# Refining a nanobody against a glycine cleavage H-family protein

Our target is the glycine cleavage H-family protein from Carnobacterium.

Target sequence: MTVYYSENGLWLEEVQEGIKVGISAKGQDDLGEVMFVDLTPETTQVEKDATLIGVEAAKAVTELTSPVKGQVVAWNLELSENPELLNSTKKEDNWIVILDQVDKELLSSLAISE

Starting nanobody: DVQLVESGGGLVQAGGSLRLSCAASGFTFSDYNMYWGRQAPGKGREWVSGINKSGTVTAYASSVKGRFTISRDNAKNTLYLQMNNLKPEDTALYYCARGPSSYSGKEGDLYWGQGTQVTVSS

The predicted pose of the binder on its target:
């Protein structure tokens, strides 16, 4: 399936449940080694540019924001106790959230290569 | 074969309680994050609650926090959702889900059960 990329360092992949979102190779290079993740899993509706997670990493302390609006289907609940998963190159490890009801027009405006 | 079978749904008046169960088989239950989701007519799937592999981390959607309690019994391969102070807006098909895993050698989607209907009358 098509994988999209946000300028702020996320990959977005169409999956059966909607759009799976994680940290891209660009995001990992920009941040360096991630050491701490602030996950706020109470959120059920994500607006465009809303914070997905807070990150403390070797090169930055920042927030990763969503490039799309959507309804939360699932959060990666391992991130708060296992922030090193965001350093993995595997999408099954470095994913953050799965969103449903994502605007296809907005999604299609994202880059398809990094 | 992976199976997730929900039970415990039904019709209840507002303010009431229900306890949902999700019986899991066909995989190593303790290796997976587990989730409860729900879907009301005309809406997409909504995140309700999740629990990590060991049960040490639980999380809730803001709309249910303080009213719902997720738990798991890894010895019995069973996930639970205790729902208290139910409201008409809680009416939905409730389903459990096994989280994504690379354990079987493939990047996985969530695996969903068939669901159990919860109807809260005013």
């Amino acid at each position: 399936m098509t994988v999209y990329y946000s300028e702020n360092g996320l990959w977005l992949e169409e999956v059966q449940e909607g759009i799976k979102v994680g940290i891209s190779a660009k995001g990992q290079d920009d941040l360096g080694e991630v050491m701490f993740v602030d996950l706020t899993p109470e959120t059920t509706q994500v607006e465009k540019d809303a914070t997905l997670i807070g990150v403390e990493a070797a090169k930055a302390v920042t927030e990763l924001t969503s490039p799309v609006k959507g309804q939360v289907v699932a959060w990666n609940l391992e991130l708060s106790e296992n922030p090193e998963l965001l350093n993995s190159t595997k999408k099954e490890d470095n994913w953050i959230v799965i969103l449903d009801q994502v605007d296809k027009e907005l999604l299609s405006s994202l880059a398809i290569s990094e | 074969d992976v199976q997730l079978v929900e039970s415990g749904g039904g019709l209840v008046q507002a303010g009431g309680s229900l306890r949902l169960s999700c019986a899991a088989s066909g995989f190593t239950f303790s290796d997976y994050n587990m989730y409860w989701g729900r879907q009301a007519p005309g809406k997409g799937r909504e995140w309700v609650s999740g629990i990590n592999k060991s049960g040490t981390v639980t999380a809730y959607a803001s709309s249910v926090k303080g009213r719902f309690t997720i738990s798991r019994d890894n010895a019995k391969n069973t996930l639970y959702l205790q729902m208290n102070n139910l409201k008409p807006e809680d009416t939905a098909l409730y389903y459990c889900a096994r989280g994504p895993s690379s354990y079987s050698g493939k990047e996985g989607d969530l695996y969903w059960g068939q669901g159990t209907q919860v109807t809260v009358s005013s």

Every statement about binding here comes from a prediction of the interface, so structures and outcomes alike are computed, not measured.

## The CDR2 and CDR3 loops

We number each chain sequentially and begin with two replacements in the binder: isoleucine in place of Val57 and serine in place of Glu107. Val57, in CDR2, rests against the target's Glu81. Glu107, in CDR3, lies on the target's Lys91, near the like charges of Glu13 and Glu92.

The variant ranks lower, so the starting design remains our parent, the design we build on. No reliable pose emerges. Removing an acid should ease repulsion, so perhaps the bulkier isoleucine or the loss of the lysine contact costs more than that saves.

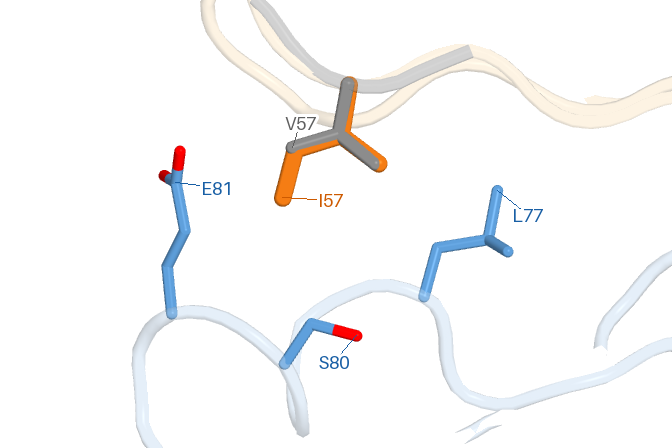
Isoleucine in place of Val57, with the old side chain gray, the new one orange, and the target's Leu77, Ser80 and Glu81 blue. These views use one predicted model apiece and draw its polar contacts as dashes; a bond that most other predictions lack is treated as absent in the text.

Round two puts threonine in place of Ser102 and isoleucine in place of Leu110, both in CDR3. Ser102 only grazes the target's Glu92. Leu110 sits against the target's Glu17 and Ile98, with a backbone hydrogen bond to Glu17.

The modelled interface improves, and both replacements enter the parent. Ile110 keeps the leucine's contacts, Thr102 brushes the target's Glu92 and Asp93, and the binder's Asn52 now settles against the target's Leu77. The branched side chains may subtly reseat the binder, though we cannot credit either alone.

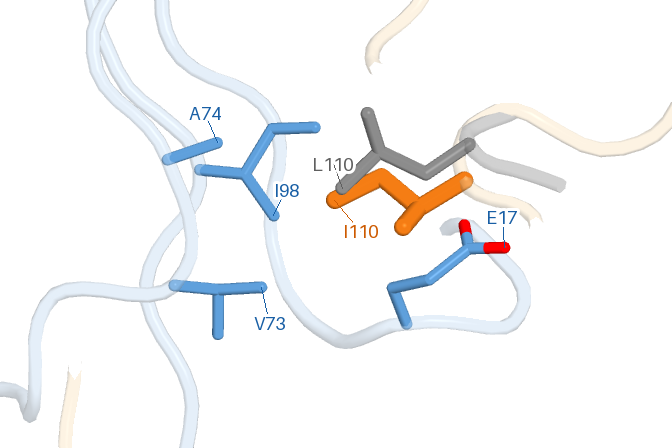
Isoleucine in place of Leu110, beside the target's Glu17, Val73, Ala74 and Ile98.

## Around the target's Leu77, Glu78 and Glu81

In round three we have lysine in place of Tyr35 and arginine in place of Lys53. Tyr35, in CDR1, lies against the target's Ala74 and Leu77 and hydrogen-bonds to the backbone of Trp75. Lys53 leans on the target's Glu78 and makes a backbone hydrogen bond to it.

Computed binding goes down sharply, and the parent stays. The binder cannot be placed with confidence, but a charge is plausibly a poor substitute for an aromatic ring among nonpolar neighbors.

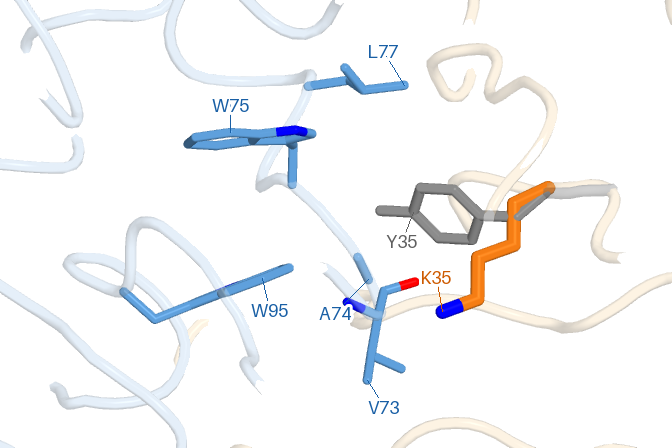
Lysine in place of Tyr35, laid onto the parent's pose near the target's Ala74, Trp75 and Leu77.

Round four tries serine in place of Lys53 and serine in place of Ala59. These CDR2 residues touch the target's Glu78 and Pro41, respectively.

This design ranks far lower and is set aside, its pose uncertain. It gives up a positive charge beside an acid and brings a hydroxyl to a nonpolar contact, and either could hurt.

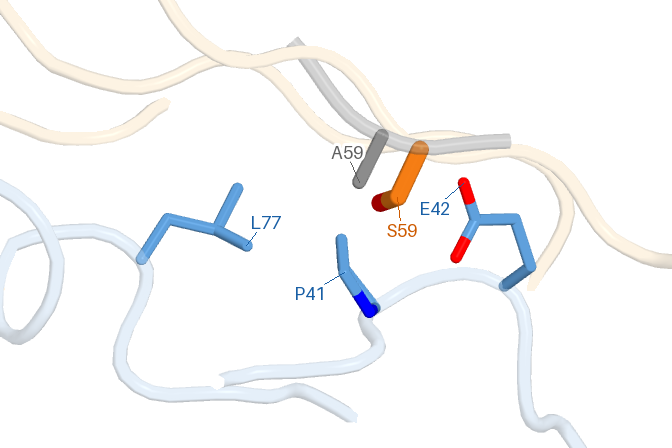
Serine in place of Ala59, with the target's Pro41, Glu42 and Leu77.

Round five brings tyrosine in place of Asn33 and serine in place of Thr102. Asn33, in CDR1, skims the target from Trp75 to Glu78, while Thr102 lightly touches the target's Glu92 and Asp93.

Computed binding goes up, and we have a new parent. The pose shifts: Tyr33 lies across the target's Leu77 and Glu78 and hydrogen-bonds to Glu81. The restored Ser102 hydrogen-bonds to the target's Glu78 and touches Leu85. In the binder's framework, Gly44 and Arg45 gain contacts with the target's Gln71 and Val73, although Lys53 loses its backbone bond. The tyrosine probably fills space that asparagine could not, but the gain belongs to the pair.

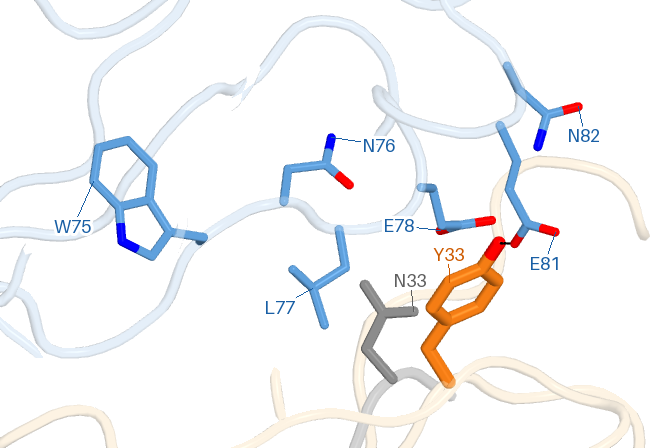
Tyrosine in place of Asn33, beside the target's Leu77, Glu78 and Glu81.

For round six, take lysine in place of Asn52 and arginine in place of Ser102. In the parent, these hydrogen-bond to the target's Glu81 and Glu78, respectively.

The modelled interface deteriorates badly, and we keep neither. There is no dependable pose to inspect. Positive charges look attractive beside acids, but these long side chains may not fit where short ones already reach their partners.

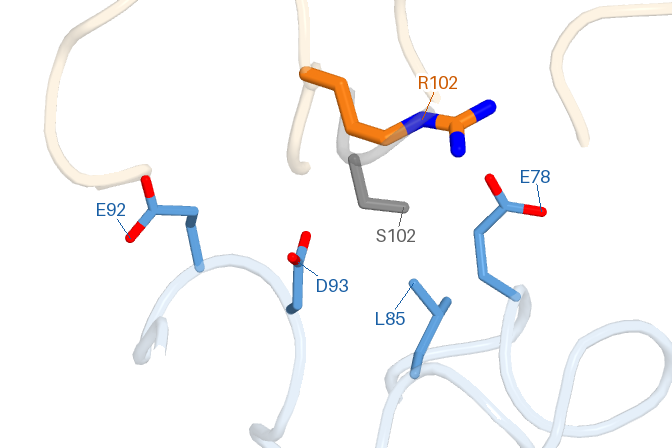
Arginine in place of Ser102, among the target's Glu78, Leu85, Glu92 and Asp93.

Round seven uses arginine in place of Asn52 and arginine in place of Glu107. Asn52 has its bond to the target's Glu81, and Glu107 now just grazes the target's Glu92.

The result ranks far below the parent and is dropped. With the pose unresolved, we can only infer that matching the target's charge does not make up for disturbing a well-placed hydrogen bond.

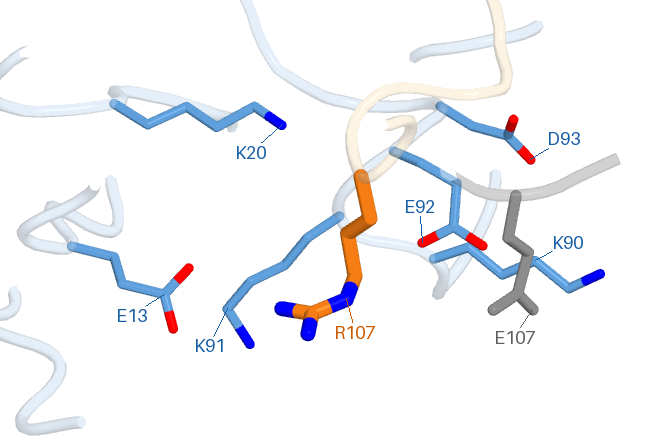
Arginine in place of Glu107, laid onto the parent's pose near the target's Glu13, Lys91 and Glu92.

Round eight puts glutamine in place of Tyr35 and proline in place of Ile51. Tyr35 rests on the target's Leu77 and hydrogen-bonds to the backbone of Trp75 and Leu77. Ile51 hardly reaches that leucine.

Computed binding goes down steeply, leaving the parent unchanged and giving no convincing pose. Glutamine lacks the ring's broad surface, and proline may distort the strand leading into CDR2.

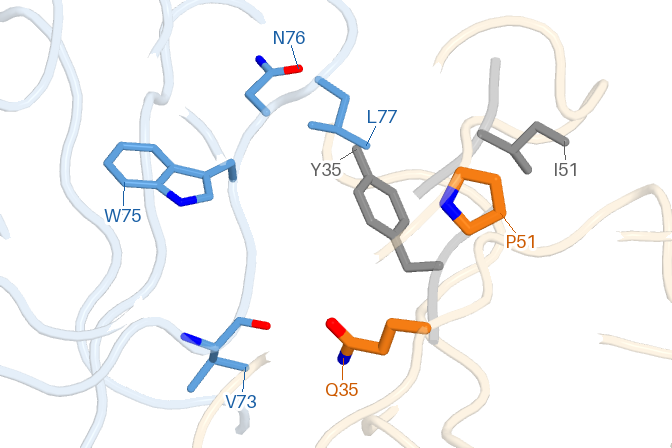
Glutamine in place of Tyr35 and proline in place of Ile51, near the target's Trp75 and Leu77.

In round nine we see asparagine in place of Tyr33 and arginine in place of Glu107. The tyrosine engages the target's Leu77, Glu78 and Glu81, while the glutamate brushes the target's Glu92.

The modelled interface deteriorates greatly, so the parent stands. No clear pose forms, and a likely contributor is that asparagine is too short to reproduce the tyrosine's contacts.

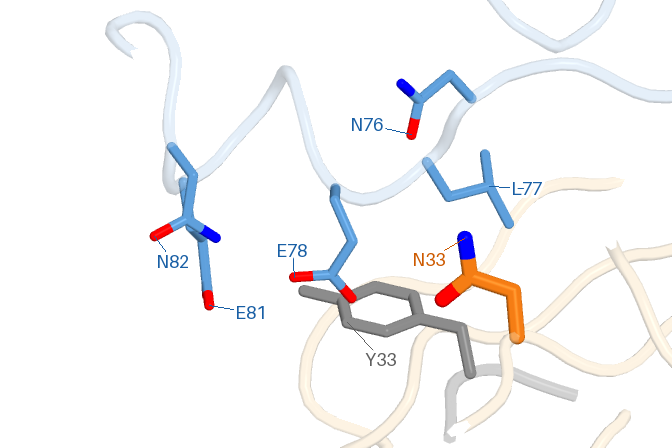
Asparagine in place of Tyr33, facing the target's Leu77, Glu78 and Glu81.

Round ten combines tryptophan in place of Gly50 with lysine in place of Ser102. Gly50 makes glancing contact with the target's Leu77, and Ser102 meets the target's Glu78 and Leu85.

This pair ranks much lower and is discarded. The binder's placement is uncertain, but crowding is a reasonable guess, since both small residues give way to much larger ones.

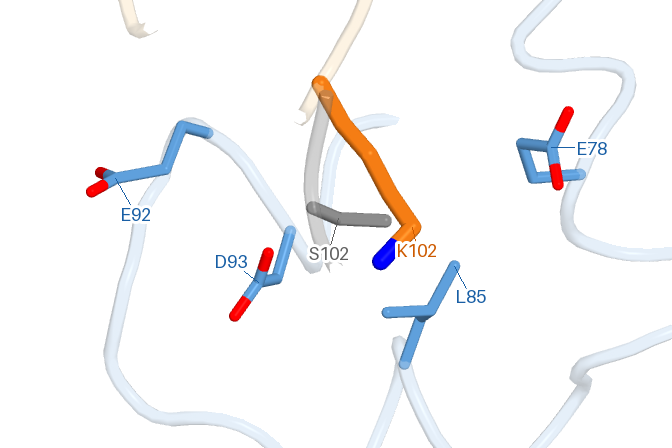
Lysine in place of Ser102, with the target's Glu78, Leu85, Glu92 and Asp93.

Round eleven has arginine in place of Tyr33 and tyrosine in place of Gly108. Tyr33 spans the target's Leu77, Glu78 and Glu81, and Gly108, in CDR3, skims the target's Glu92.

Computed binding goes down by a wide margin, and neither replacement survives. We get no trustworthy pose. Arginine could pair with the acids but may cover the leucine poorly, and losing glycine could also restrict the loop.

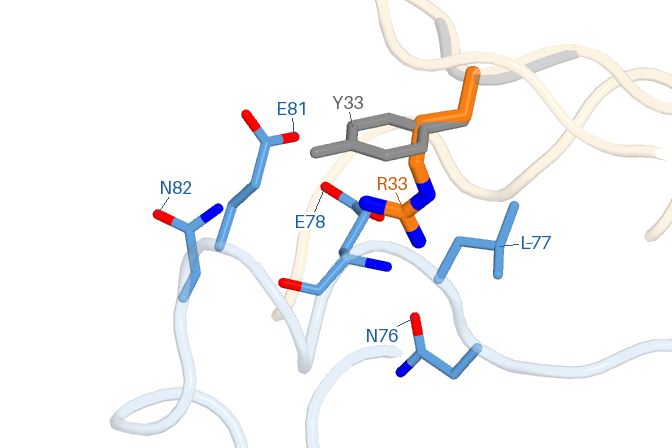
Arginine in place of Tyr33, laid onto the parent's pose by the target's Leu77, Glu78 and Glu81.

Round twelve tests histidine in place of Tyr33, on that same target patch, and glycine in place of Glu107, at the edge of the target's Glu92.

The variant ranks far lower, without a settled pose, and we keep the parent. Histidine is aromatic, but probably too short to copy the tyrosine's bond to the target's Glu81. The glycine may also loosen CDR3.

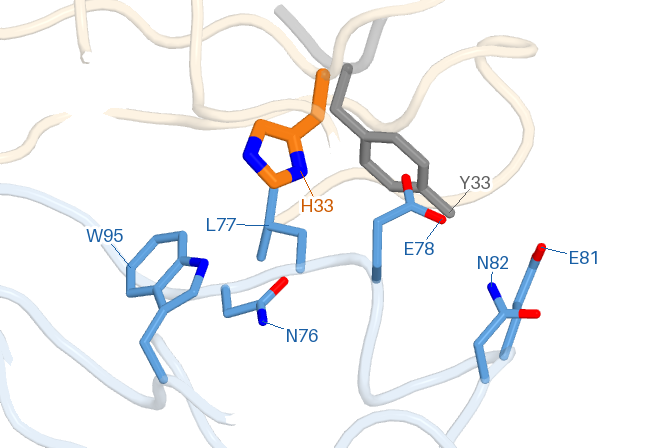
Histidine in place of Tyr33, near the target's Leu77, Glu78, Glu81 and Trp95.

Round thirteen puts arginine in place of Lys53 and asparagine in place of Ser101. Lys53 now only grazes the target's Glu78, and Ser101 has no lasting target contact.

The modelled interface improves, and both replacements go forward. Arg53 forms a salt bridge with the target's Glu78, while Asn101 still finds no steady partner. The binder's Trp47 loses its packing against the target's Pro41. The salt bridge is the likeliest explanation, though it is not tested alone. Recall that this arginine also appears in round three, which points toward the binder's Lys35 as the trouble there.

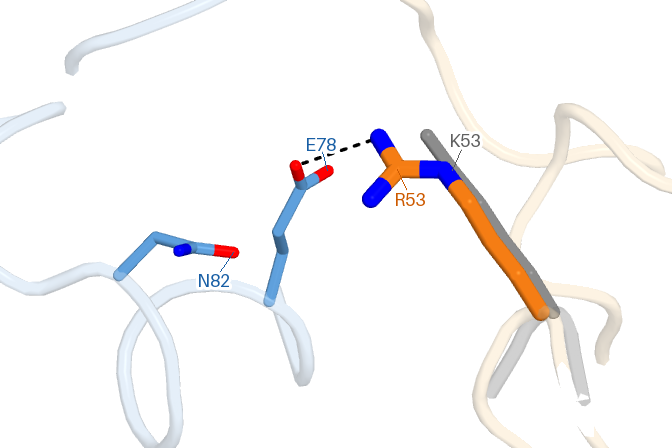
Arginine in place of Lys53, beside the target's Glu78 and Asn82.

## The CDR1 tyrosines and the CDR3 edge

Round fourteen pairs asparagine in place of Tyr33 with tyrosine in place of Ser102. Tyr33 still holds the target's Leu77, Glu78 and Glu81, and in this parent Ser102 hydrogen-bonds to the target's Asp93.

Computed binding goes down heavily, and the parent is retained. The prediction offers no firm pose. A ring added in CDR3 apparently cannot make up for one removed from CDR1, and it may itself be too bulky.

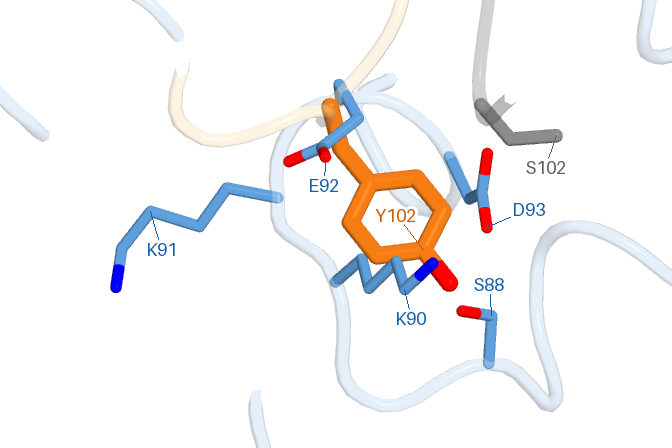
Tyrosine in place of Ser102, laid onto the parent's pose near the target's Lys91, Glu92 and Asp93.

Round fifteen brings phenylalanine in place of Tyr35 and leucine in place of Ile51. Tyr35 lies against the target's Leu77 and hydrogen-bonds to its backbone, while Ile51 just brushes it.

The design ranks far lower and is not kept, but this time we have contacts to read. Phe35 rests on the target's Ala74, with no hydrogen bond, and Leu51 remains marginal. The binder's Tyr33 loses its bond to the target's Glu81, and the binder's Arg45 lets go of the target's Val73 and Asp100. This suggests that the Tyr35 hydroxyl helps align the wider interface, although the leucine may contribute to the loss.

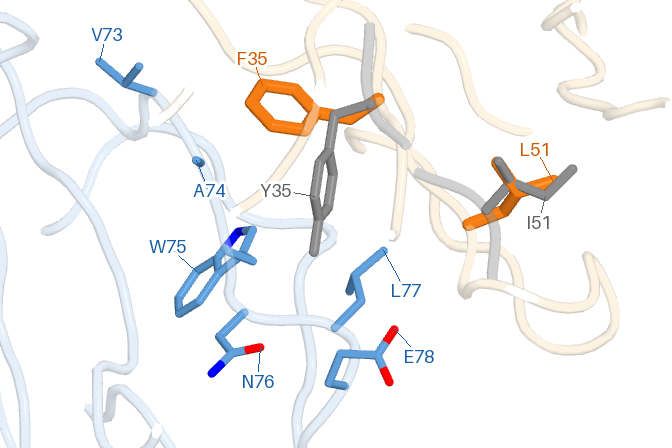
Phenylalanine in place of Tyr35 and leucine in place of Ile51, with the target's Ala74, Trp75 and Leu77.

In round sixteen we have arginine in place of Tyr35 and phenylalanine in place of Ala59. Both old residues touch the target's Leu77, and Ala59 also meets the target's Pro41.

The modelled interface deteriorates severely, so both are left behind. No pose is reliable. Arginine would bring charge onto a nonpolar patch, and phenylalanine may overfill the alanine's space.

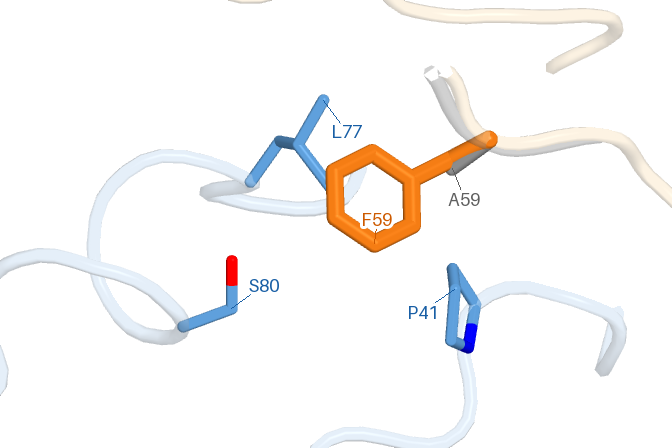
Phenylalanine in place of Ala59, laid onto the parent's pose by the target's Pro41, Leu77 and Ser80.

Round seventeen puts glutamate in place of Ser102 and glutamine in place of Ile110. Ser102 bonds to the target's Asp93, and Ile110 now rests on the target's Trp95.

Against the parent, which stays, this ranks much lower and yields no clear pose. Glutamate probably repels the nearby acids, while glutamine would make a hydrophobic contact polar.

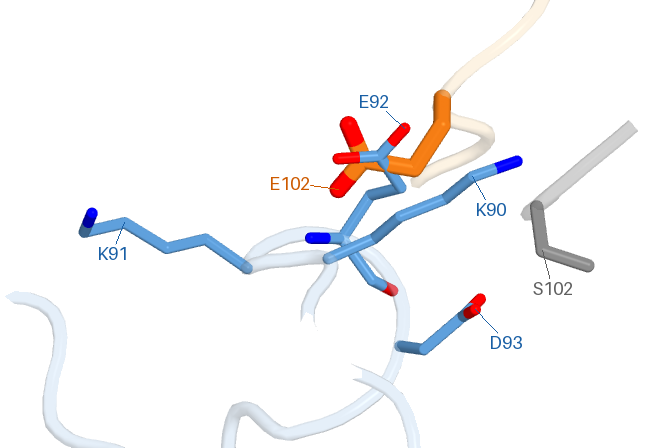
Glutamate in place of Ser102, laid onto the parent's pose near the target's Lys91, Glu92 and Asp93.

Round eighteen tries asparagine in place of Tyr33 and tyrosine in place of Ile110. The first old residue contacts the target's Leu77, Glu78 and Glu81, and the second its Trp95.

Computed binding goes down a long way, and the parent holds. The pose is again uncertain. Every return to Asn33 has fared poorly, which implicates that replacement, but it always has a companion, and here Tyr110 may be too large.

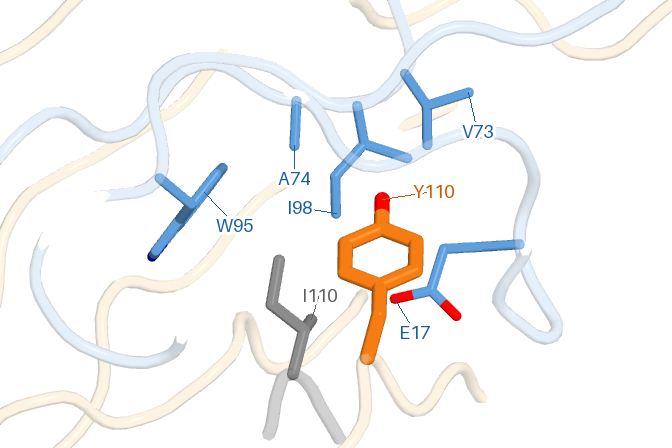
Tyrosine in place of Ile110, among the target's Glu17, Val73, Trp95 and Ile98.

## The whole interface

The best design is the parent from round thirteen, which ranks far higher than the start and has a confidently predicted interface. It carries Tyr33, Arg53, Asn101 and Ile110, with position 102 back at its original serine.

Final nanobody: DVQLVESGGGLVQAGGSLRLSCAASGFTFSDYYMYWGRQAPGKGREWVSGINRSGTVTAYASSVKGRFTISRDNAKNTLYLQMNNLKPEDTALYYCARGPNSYSGKEGDIYWGQGTQVTVSS

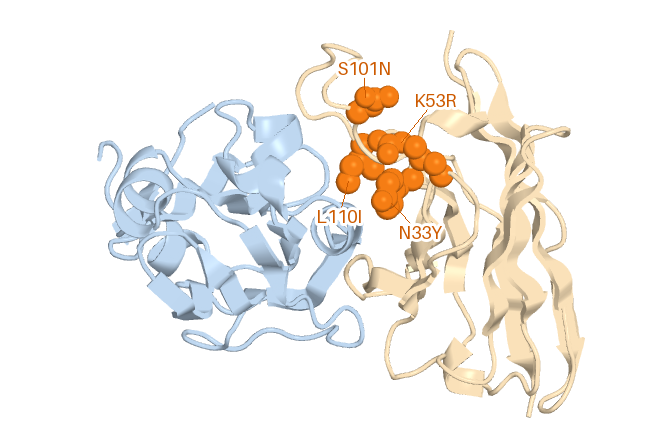
The final complex, with the target pale blue, the binder pale orange, and side chains that differ from the start as orange spheres.

So what does this target want? Around its Leu77, Glu78 and Glu81, the predictions favor tyrosines at binder positions 33 and 35, each offering a ring to pack and a hydroxyl to bond. Beside them they favor Asn52, hydrogen-bonded to the target's Glu81, and Arg53, paired with the target's Glu78. They also favor compact residues at binder positions 57, 59 and 102, and an aliphatic side chain at 110, which joins Pro100 against the target's Trp95.

The binder's framework carries much of the remaining modelled interface, though no round varies these contacts. Gly44, Arg45 and Trp47 line the target strand from Gln71 to Trp75, Ser62 and Lys65 hold the target's Glu42, and Trp112 meets its Glu17 and Val73.

The predictions disfavor designs that lose either CDR1 tyrosine, even to another aromatic residue, or that put large side chains at binder positions 50, 59 or 102. Because replacements come in pairs, these lessons are inferences. Still, an acidic surface is no invitation to add positive charge everywhere: the predictions favor it where it can reach an acid without displacing a good contact.